# Shaping a nanobody interface on a ClpX-type zinc-binding domain

The target was a ClpX-type zinc-binding (ZB) domain-containing protein from a Candidatus Rokubacteria bacterium, possibly a single domain of the full protein. The binder was a nanobody (VHH).

Target sequence: MIAKERVAAFLATQRPRSFCDECLARALGIDPSTAYRAAVKTGRAGSSVREYGVCSDCGESRLITRAAH

Starting nanobody: EVQLVESGGGVVQPGRSLRLSCAASGFTFSDYKMHWVRQAPGKGLEWIGNIYALGSTDYNPSLKSLVTISRDDSTNTLYLQMNSLRAEDTAIYYCARGRRGGLDGRGVGGPDSWGKGTLVTVSS

Numbering runs sequentially along each chain and follows no antibody scheme. The site centered on target residues V54 to R62, where two strand segments flank a loop of S56, D57 and C58. Target F10, Q14, R26 and A27 contributed from helices, and R17 and F19 from a loop.

In the starting design, the nanobody's first binding loop, CDR1, formed salt bridges with target R17 and E60. CDR2 lay against target F19, R26, D57 and C58, while CDR3 met the strand residues, mainly through its backbone.

All structures and binding changes described here were computed by a model that scored predicted interfaces, and none was measured. Each step applied mutations to the current lead, the best design up to that point, and was judged against it.

## CDR3 along the target strands

Step 1 introduced R99Y/G101P, and predicted binding was reduced. Binder R99 had only grazed target G59, whereas G101 had formed a hydrogen bond with it, backbone to backbone. Proline lacks an amide hydrogen and restricts backbone angles, so it may have disturbed that pairing. The variant could not be placed reliably on the target, however, and the two mutations were not separated.

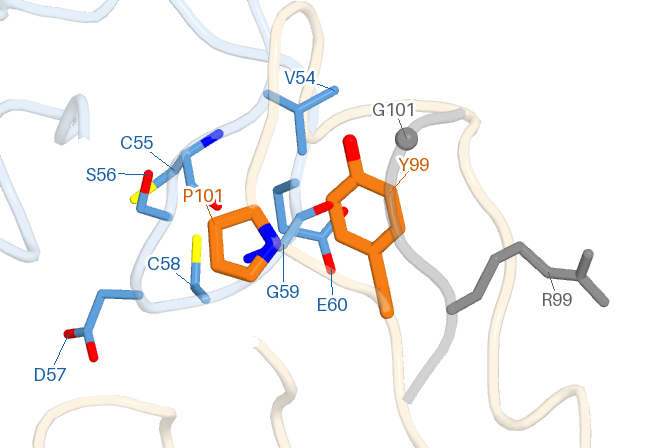
Binder R99Y/G101P overlaid on the earlier pose near target V54 to E60, with old side chains in gray, new ones in orange and target residues in blue. The close-ups each come from a single predicted structure, whose polar contacts are dashed; a bond that most other predictions lack is treated as absent in the text.

In step 2, G101A/G105R ranked worse than the current lead. Binder G101 again lost its glycine flexibility beside target G59, as did G105, which had lightly touched target E60. Arginine might seem a natural partner for that glutamate, but no dependable structure emerged to show a salt bridge. Either side chain could have crowded a loop that approached the target with its backbone.

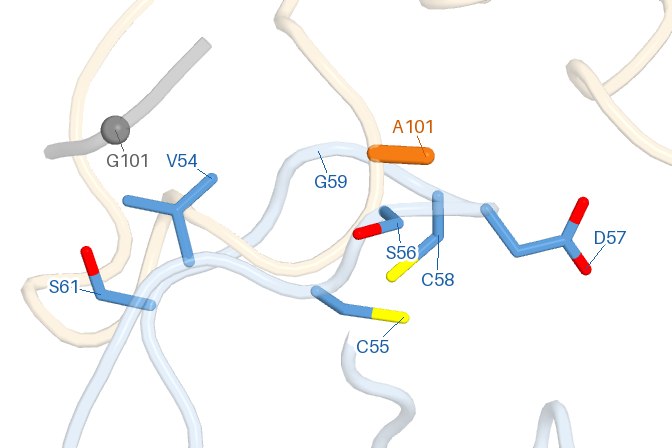
Binder G101A overlaid on the earlier pose near target C58, G59 and S61.

## CDR2 and the neighboring loops

The L54R/S56Y pair of step 3 was predicted to destabilize the complex. Binder L54 had rested against target F19 and D57, with its backbone hydrogen-bonded to D57, and binder S56 had lain against target R26. The new arrangement was uncertain, but both replacements were larger, and one brought charge to a partly nonpolar contact.

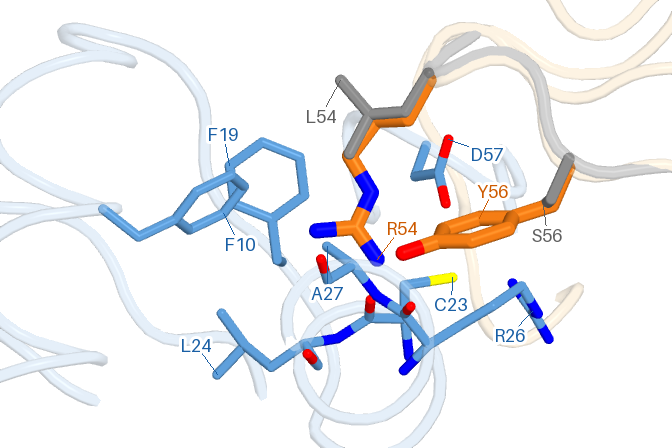
Binder L54R/S56Y on the earlier pose, with target F19, R26 and D57.

Step 4 combined Y52P/G102Y, and predicted affinity decreased. Binder Y52 had spanned target R26, D57 and C58, while the backbone of G102 had hydrogen-bonded to target S61. Proline could hardly cover the same surface as an aromatic ring, and tyrosine at 102 added considerable bulk. Without a trustworthy model of the complex, either explanation remained possible.

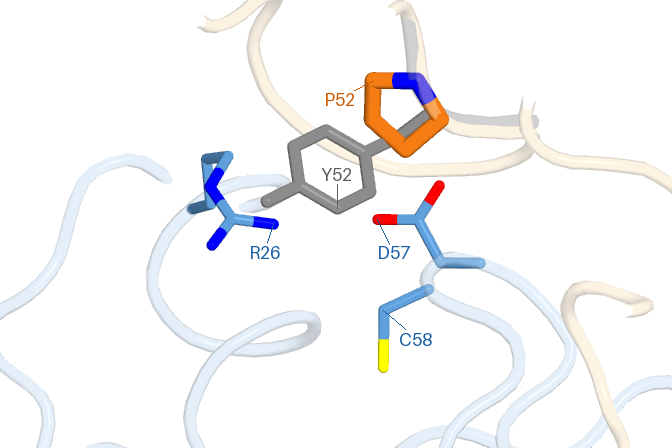
Binder Y52P on the earlier pose, beside target R26, D57 and C58.

With S30E/G105Y in step 5, the nanobody was predicted to bind worse. Binder S30 had reached target R17 through its backbone, a bond that needs no particular side chain, and G105 had brushed target E60. The variant had no well-defined position. Any attraction between the new glutamate and target R17 may have been outweighed by a change in the shape of either loop.

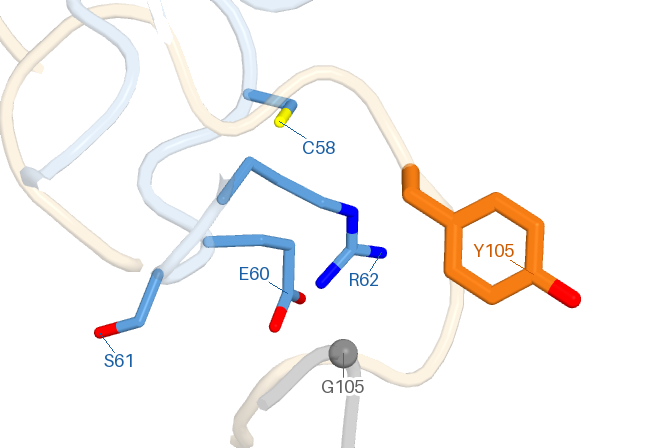
Binder G105Y superimposed on the earlier pose near target E60, S61 and R62.

Step 6 made the single mutation R106L, which ranked worse. Binder R106 had held no consistent contact with the target, and the leucine variant could not be positioned with confidence. The contacts therefore did not explain the result.

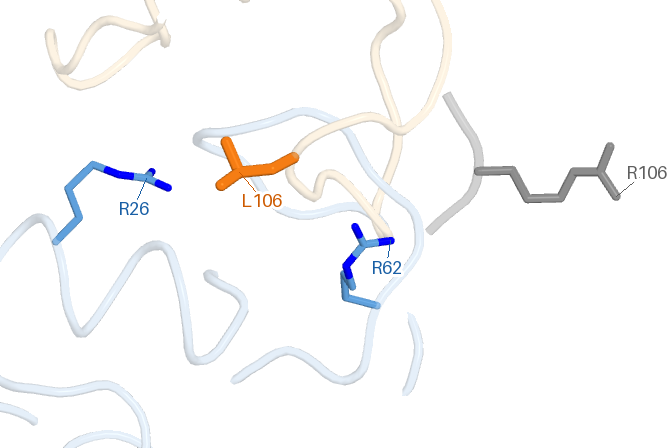
Binder R106L on the earlier pose, with target R26 and R62.

Step 7 tested L54R alone, and predicted binding was reduced. This showed that one half of step 3 was unfavorable by itself. Although the acidic target D57 lay close by, the hydrogen bond to it had come from the binder's backbone, and the leucine side chain had supplied packing against target F19 and D57. The arginine's contacts were unresolved, but a long, charged group probably suited that surface less well than a compact hydrocarbon.

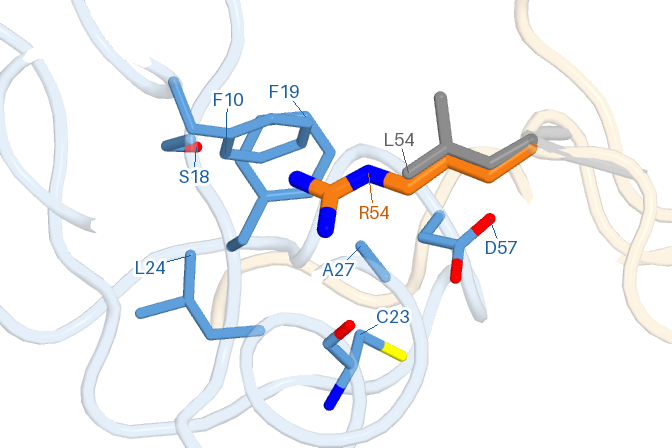
Binder L54R overlaid on the earlier pose among target F10, F19, A27 and D57.

## Around the target's D57 loop

Step 8 introduced A53V/G102V, and predicted binding was improved. Binder V53 kept the packing and backbone hydrogen bonds that alanine had made with target D57, and it also reached target S56. V102 preserved the backbone bond to target S61. Elsewhere, binder K33 settled against target C58 and gave up its salt bridge with target E60.

A modestly larger side chain can add contact surface without displacing the backbone, and that plausibly happened at position 53. Neither valine was tested alone, so the gain belonged to the pair. Both were carried forward in the current lead.

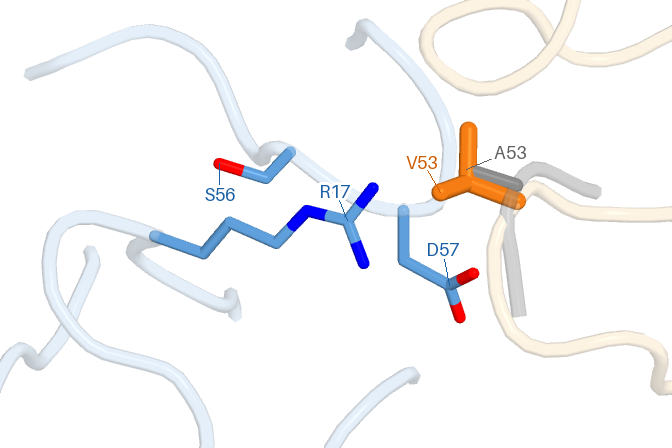
Binder A53V beside target R17, S56 and D57.

In step 9, Y52K ranked far worse than the current lead. The binder's tyrosine had lain across target R26, D57 and C58, and no reliable complex was obtained with lysine. Lysine could in principle pair with target D57, but it would also bring positive charge near target R26, and it offers no flat face. This single mutation suggested that the ring's broad packing mattered.

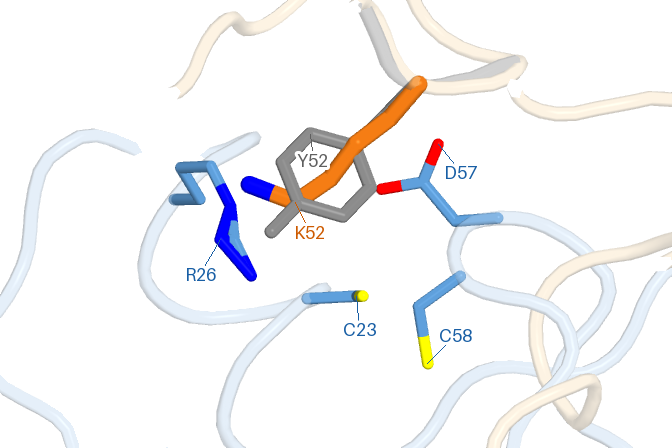
Binder Y52K on the earlier pose, with target C23, R26, D57 and C58.

## CDR3 near target E60

Step 10 brought V102I/V108G, and predicted affinity decreased sharply. Binder V102 had bonded to target S61 through its backbone, and V108 had leaned on target E60. Glycine removed the side chain at 108 and may have loosened the loop, while isoleucine added bulk at 102. The variant's placement was too uncertain to distinguish these effects.

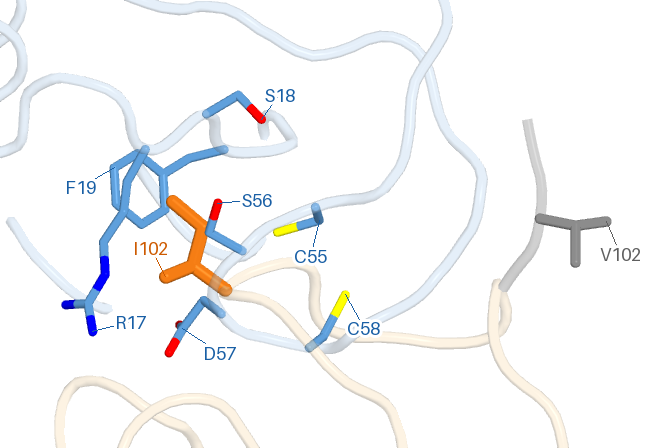
Binder V102I overlaid on the earlier pose, with target R17 to F19 and C55 to C58.

The G107S/G109E pair of step 11 was predicted to stabilize the complex. Binder G107 had only skimmed target E60, and G109 had made no lasting contact. Neither new residue engaged the target steadily, and binder K33 lost its packing against target C58, so the contacts did not account for the gain. Replacing two glycines may have reduced the loop's flexibility. Both mutations joined the current lead.

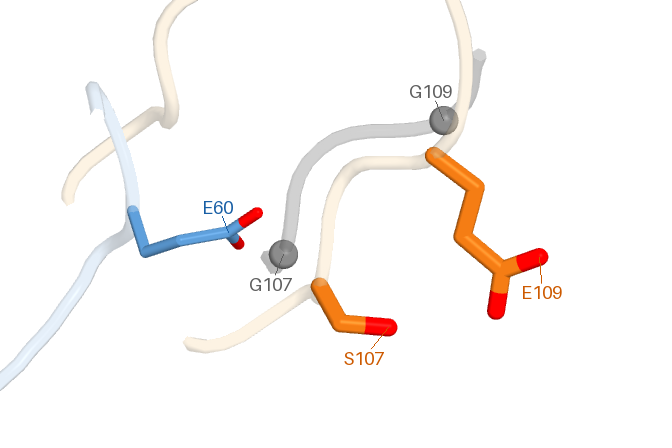
Binder G107S/G109E shown with target E60.

Step 12 applied S56D/V108S, and the variant was predicted to bind far worse. Binder S56 had rested on target R26, while V108 by then only brushed target G59 and E60. No credible structure supported a salt bridge from the new aspartate to target R26. As in step 10, a large loss accompanied removal of the valine at 108, which hinted at a role in supporting CDR3, although a second mutation was present both times.

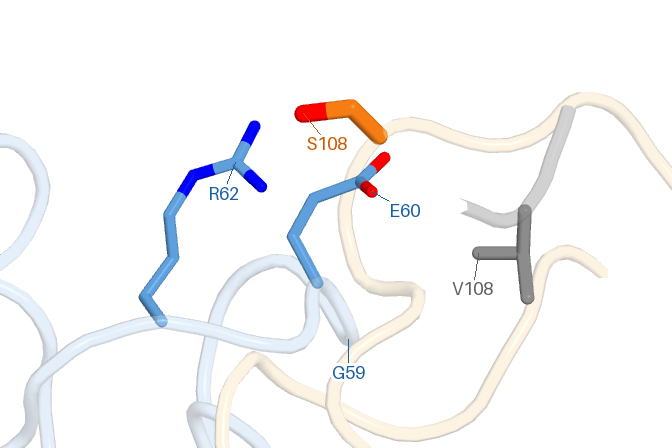
Binder V108S on the earlier pose near target G59, E60 and R62.

## The surface between target R26 and C58

With Y52V/S56T in step 13, predicted binding was greatly reduced. Both original binder residues had touched target R26, and Y52 had extended to target D57 and C58. The new contacts could not be established. Valine is hydrophobic but probably too short to span that surface, and threonine's extra methyl group may have imposed its own cost.

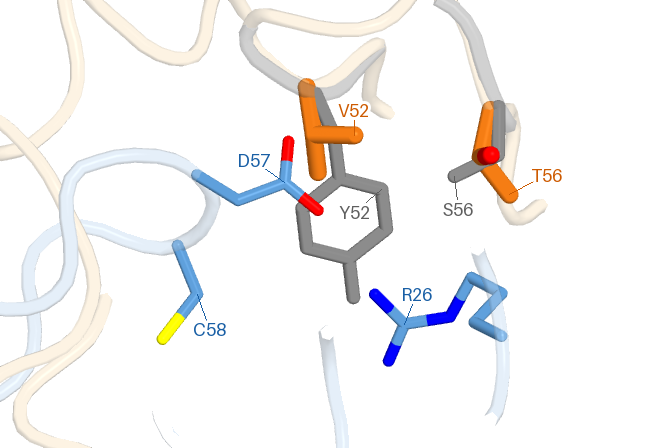
Binder Y52V/S56T superimposed on the earlier pose beside target R26, D57 and C58.

Step 14, Y52M/L54N, was predicted to destabilize the complex strongly. In the current lead, binder L54 nestled against target F10, F19 and D57, next to the patch covered by binder Y52. Methionine offered a flexible chain in place of a ring, and asparagine offered a polar amide to two phenylalanines. Either could have weakened the packing, though the binding geometry was left undetermined.

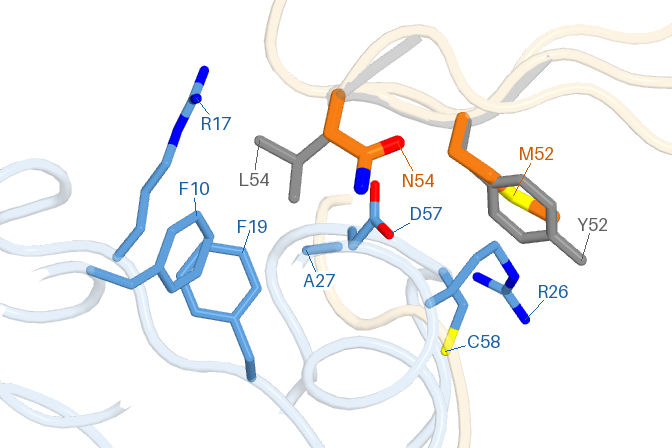
Binder Y52M/L54N on the earlier pose among target F10, F19, R26 and D57.

In step 15, D31I/Y52N ranked far worse. Isoleucine could not reproduce the salt bridge between binder D31 and target R17, and asparagine was much smaller than the tyrosine that had covered target R26, D57 and C58. No convincing bound arrangement was found. The result fitted the other losses at position 52 but did not isolate the value of the salt bridge.

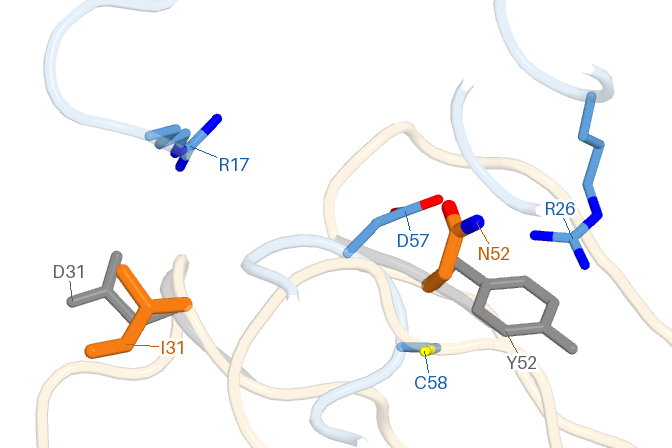
Binder D31I/Y52N on the earlier pose, with target R17, R26, D57 and C58.

## The base of CDR3 and the central contacts

Step 16 made the mutation P111I, and predicted affinity increased. Neither proline nor isoleucine at this binder position kept contact with the target, but the interface shifted elsewhere. Binder K33 regained its packing on target C58, binder R100 again lay against target V54, and the backbone of G101 gained a hydrogen bond to target S61. Binder L103 lost contact with target G53, and V102 lost a hydrogen bond to target S61, although those two residues were paired backbone to backbone afterward.

Removing proline's constraint near the base of CDR3 may have let the loop sit more favorably along the strands. P111I was retained in the current lead.

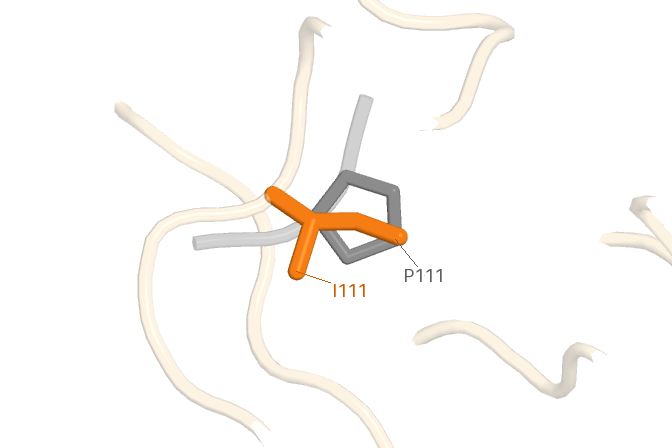
Binder P111I, with no target residue close enough to be drawn.

Step 17 introduced V53D/V102H, and predicted binding was much reduced. Binder V53 had fitted against target S56 and D57, and V102 had paired with the backbone of target S61. Aspartate at 53 would place negative charge beside target D57, while histidine might have crowded position 102. Both explanations were inferences, because the variant yielded no dependable structure.

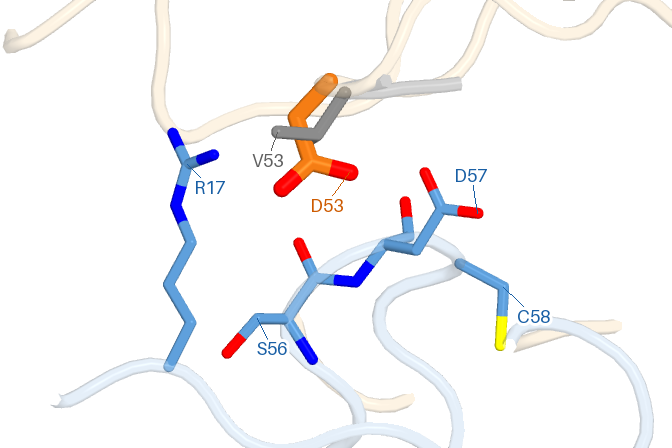
Binder V53D overlaid on the earlier pose near target R17, S56, D57 and C58.

## The interface as a whole

The best design was the lead from step 16, carrying A53V/G102V/G107S/G109E/P111I. It ranked far better than the starting nanobody, and its interface was predicted with confidence.

Final nanobody: EVQLVESGGGVVQPGRSLRLSCAASGFTFSDYKMHWVRQAPGKGLEWIGNIYVLGSTDYNPSLKSLVTISRDDSTNTLYLQMNSLRAEDTAIYYCARGRRGVLDGRSVEGIDSWGKGTLVTVSS

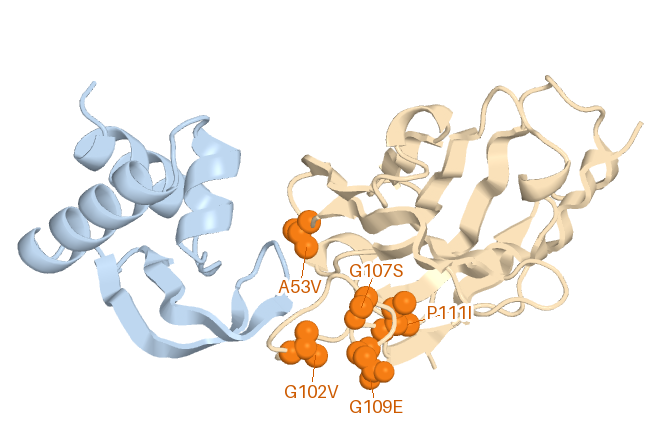
The whole final complex, with the target in pale blue, the binder in pale orange and the side chains that differ from the start as orange spheres.

The predictions favored a binder that surrounded the target's D57 loop with uncharged side chains and backbone hydrogen bonds. In CDR2, this meant tyrosine at 52 across target R26, D57 and C58, a small hydrophobic valine at 53, and leucine at 54 against target F19. Single mutations gave the clearest support for Y52 and L54. The favored design also kept the small binder S56 against target R26, the acidic D31 paired with target R17, and K33 hydrogen-bonded to the backbone of target C58.

Along target G59 to R62, the predictions favored backbone contacts from CDR3, with glycine at binder positions 101 and 105 and valine at 102. Further along that loop, they favored keeping R106 and V108, together with serine at 107, glutamate at 109 and isoleucine at 111. Binder D104 remained close to the like-charged target E60, a possible repulsion that no step tested.

The changes to avoid, by these predictions, were replacing the ring at binder position 52, putting charge at 52 to 54, adding side chains at 101 or 105, and going larger than valine at 102, though several of these lessons rested on paired mutations. A nearby opposite charge was a poor guide on this target, where close packing and a well-seated backbone appeared to count for more.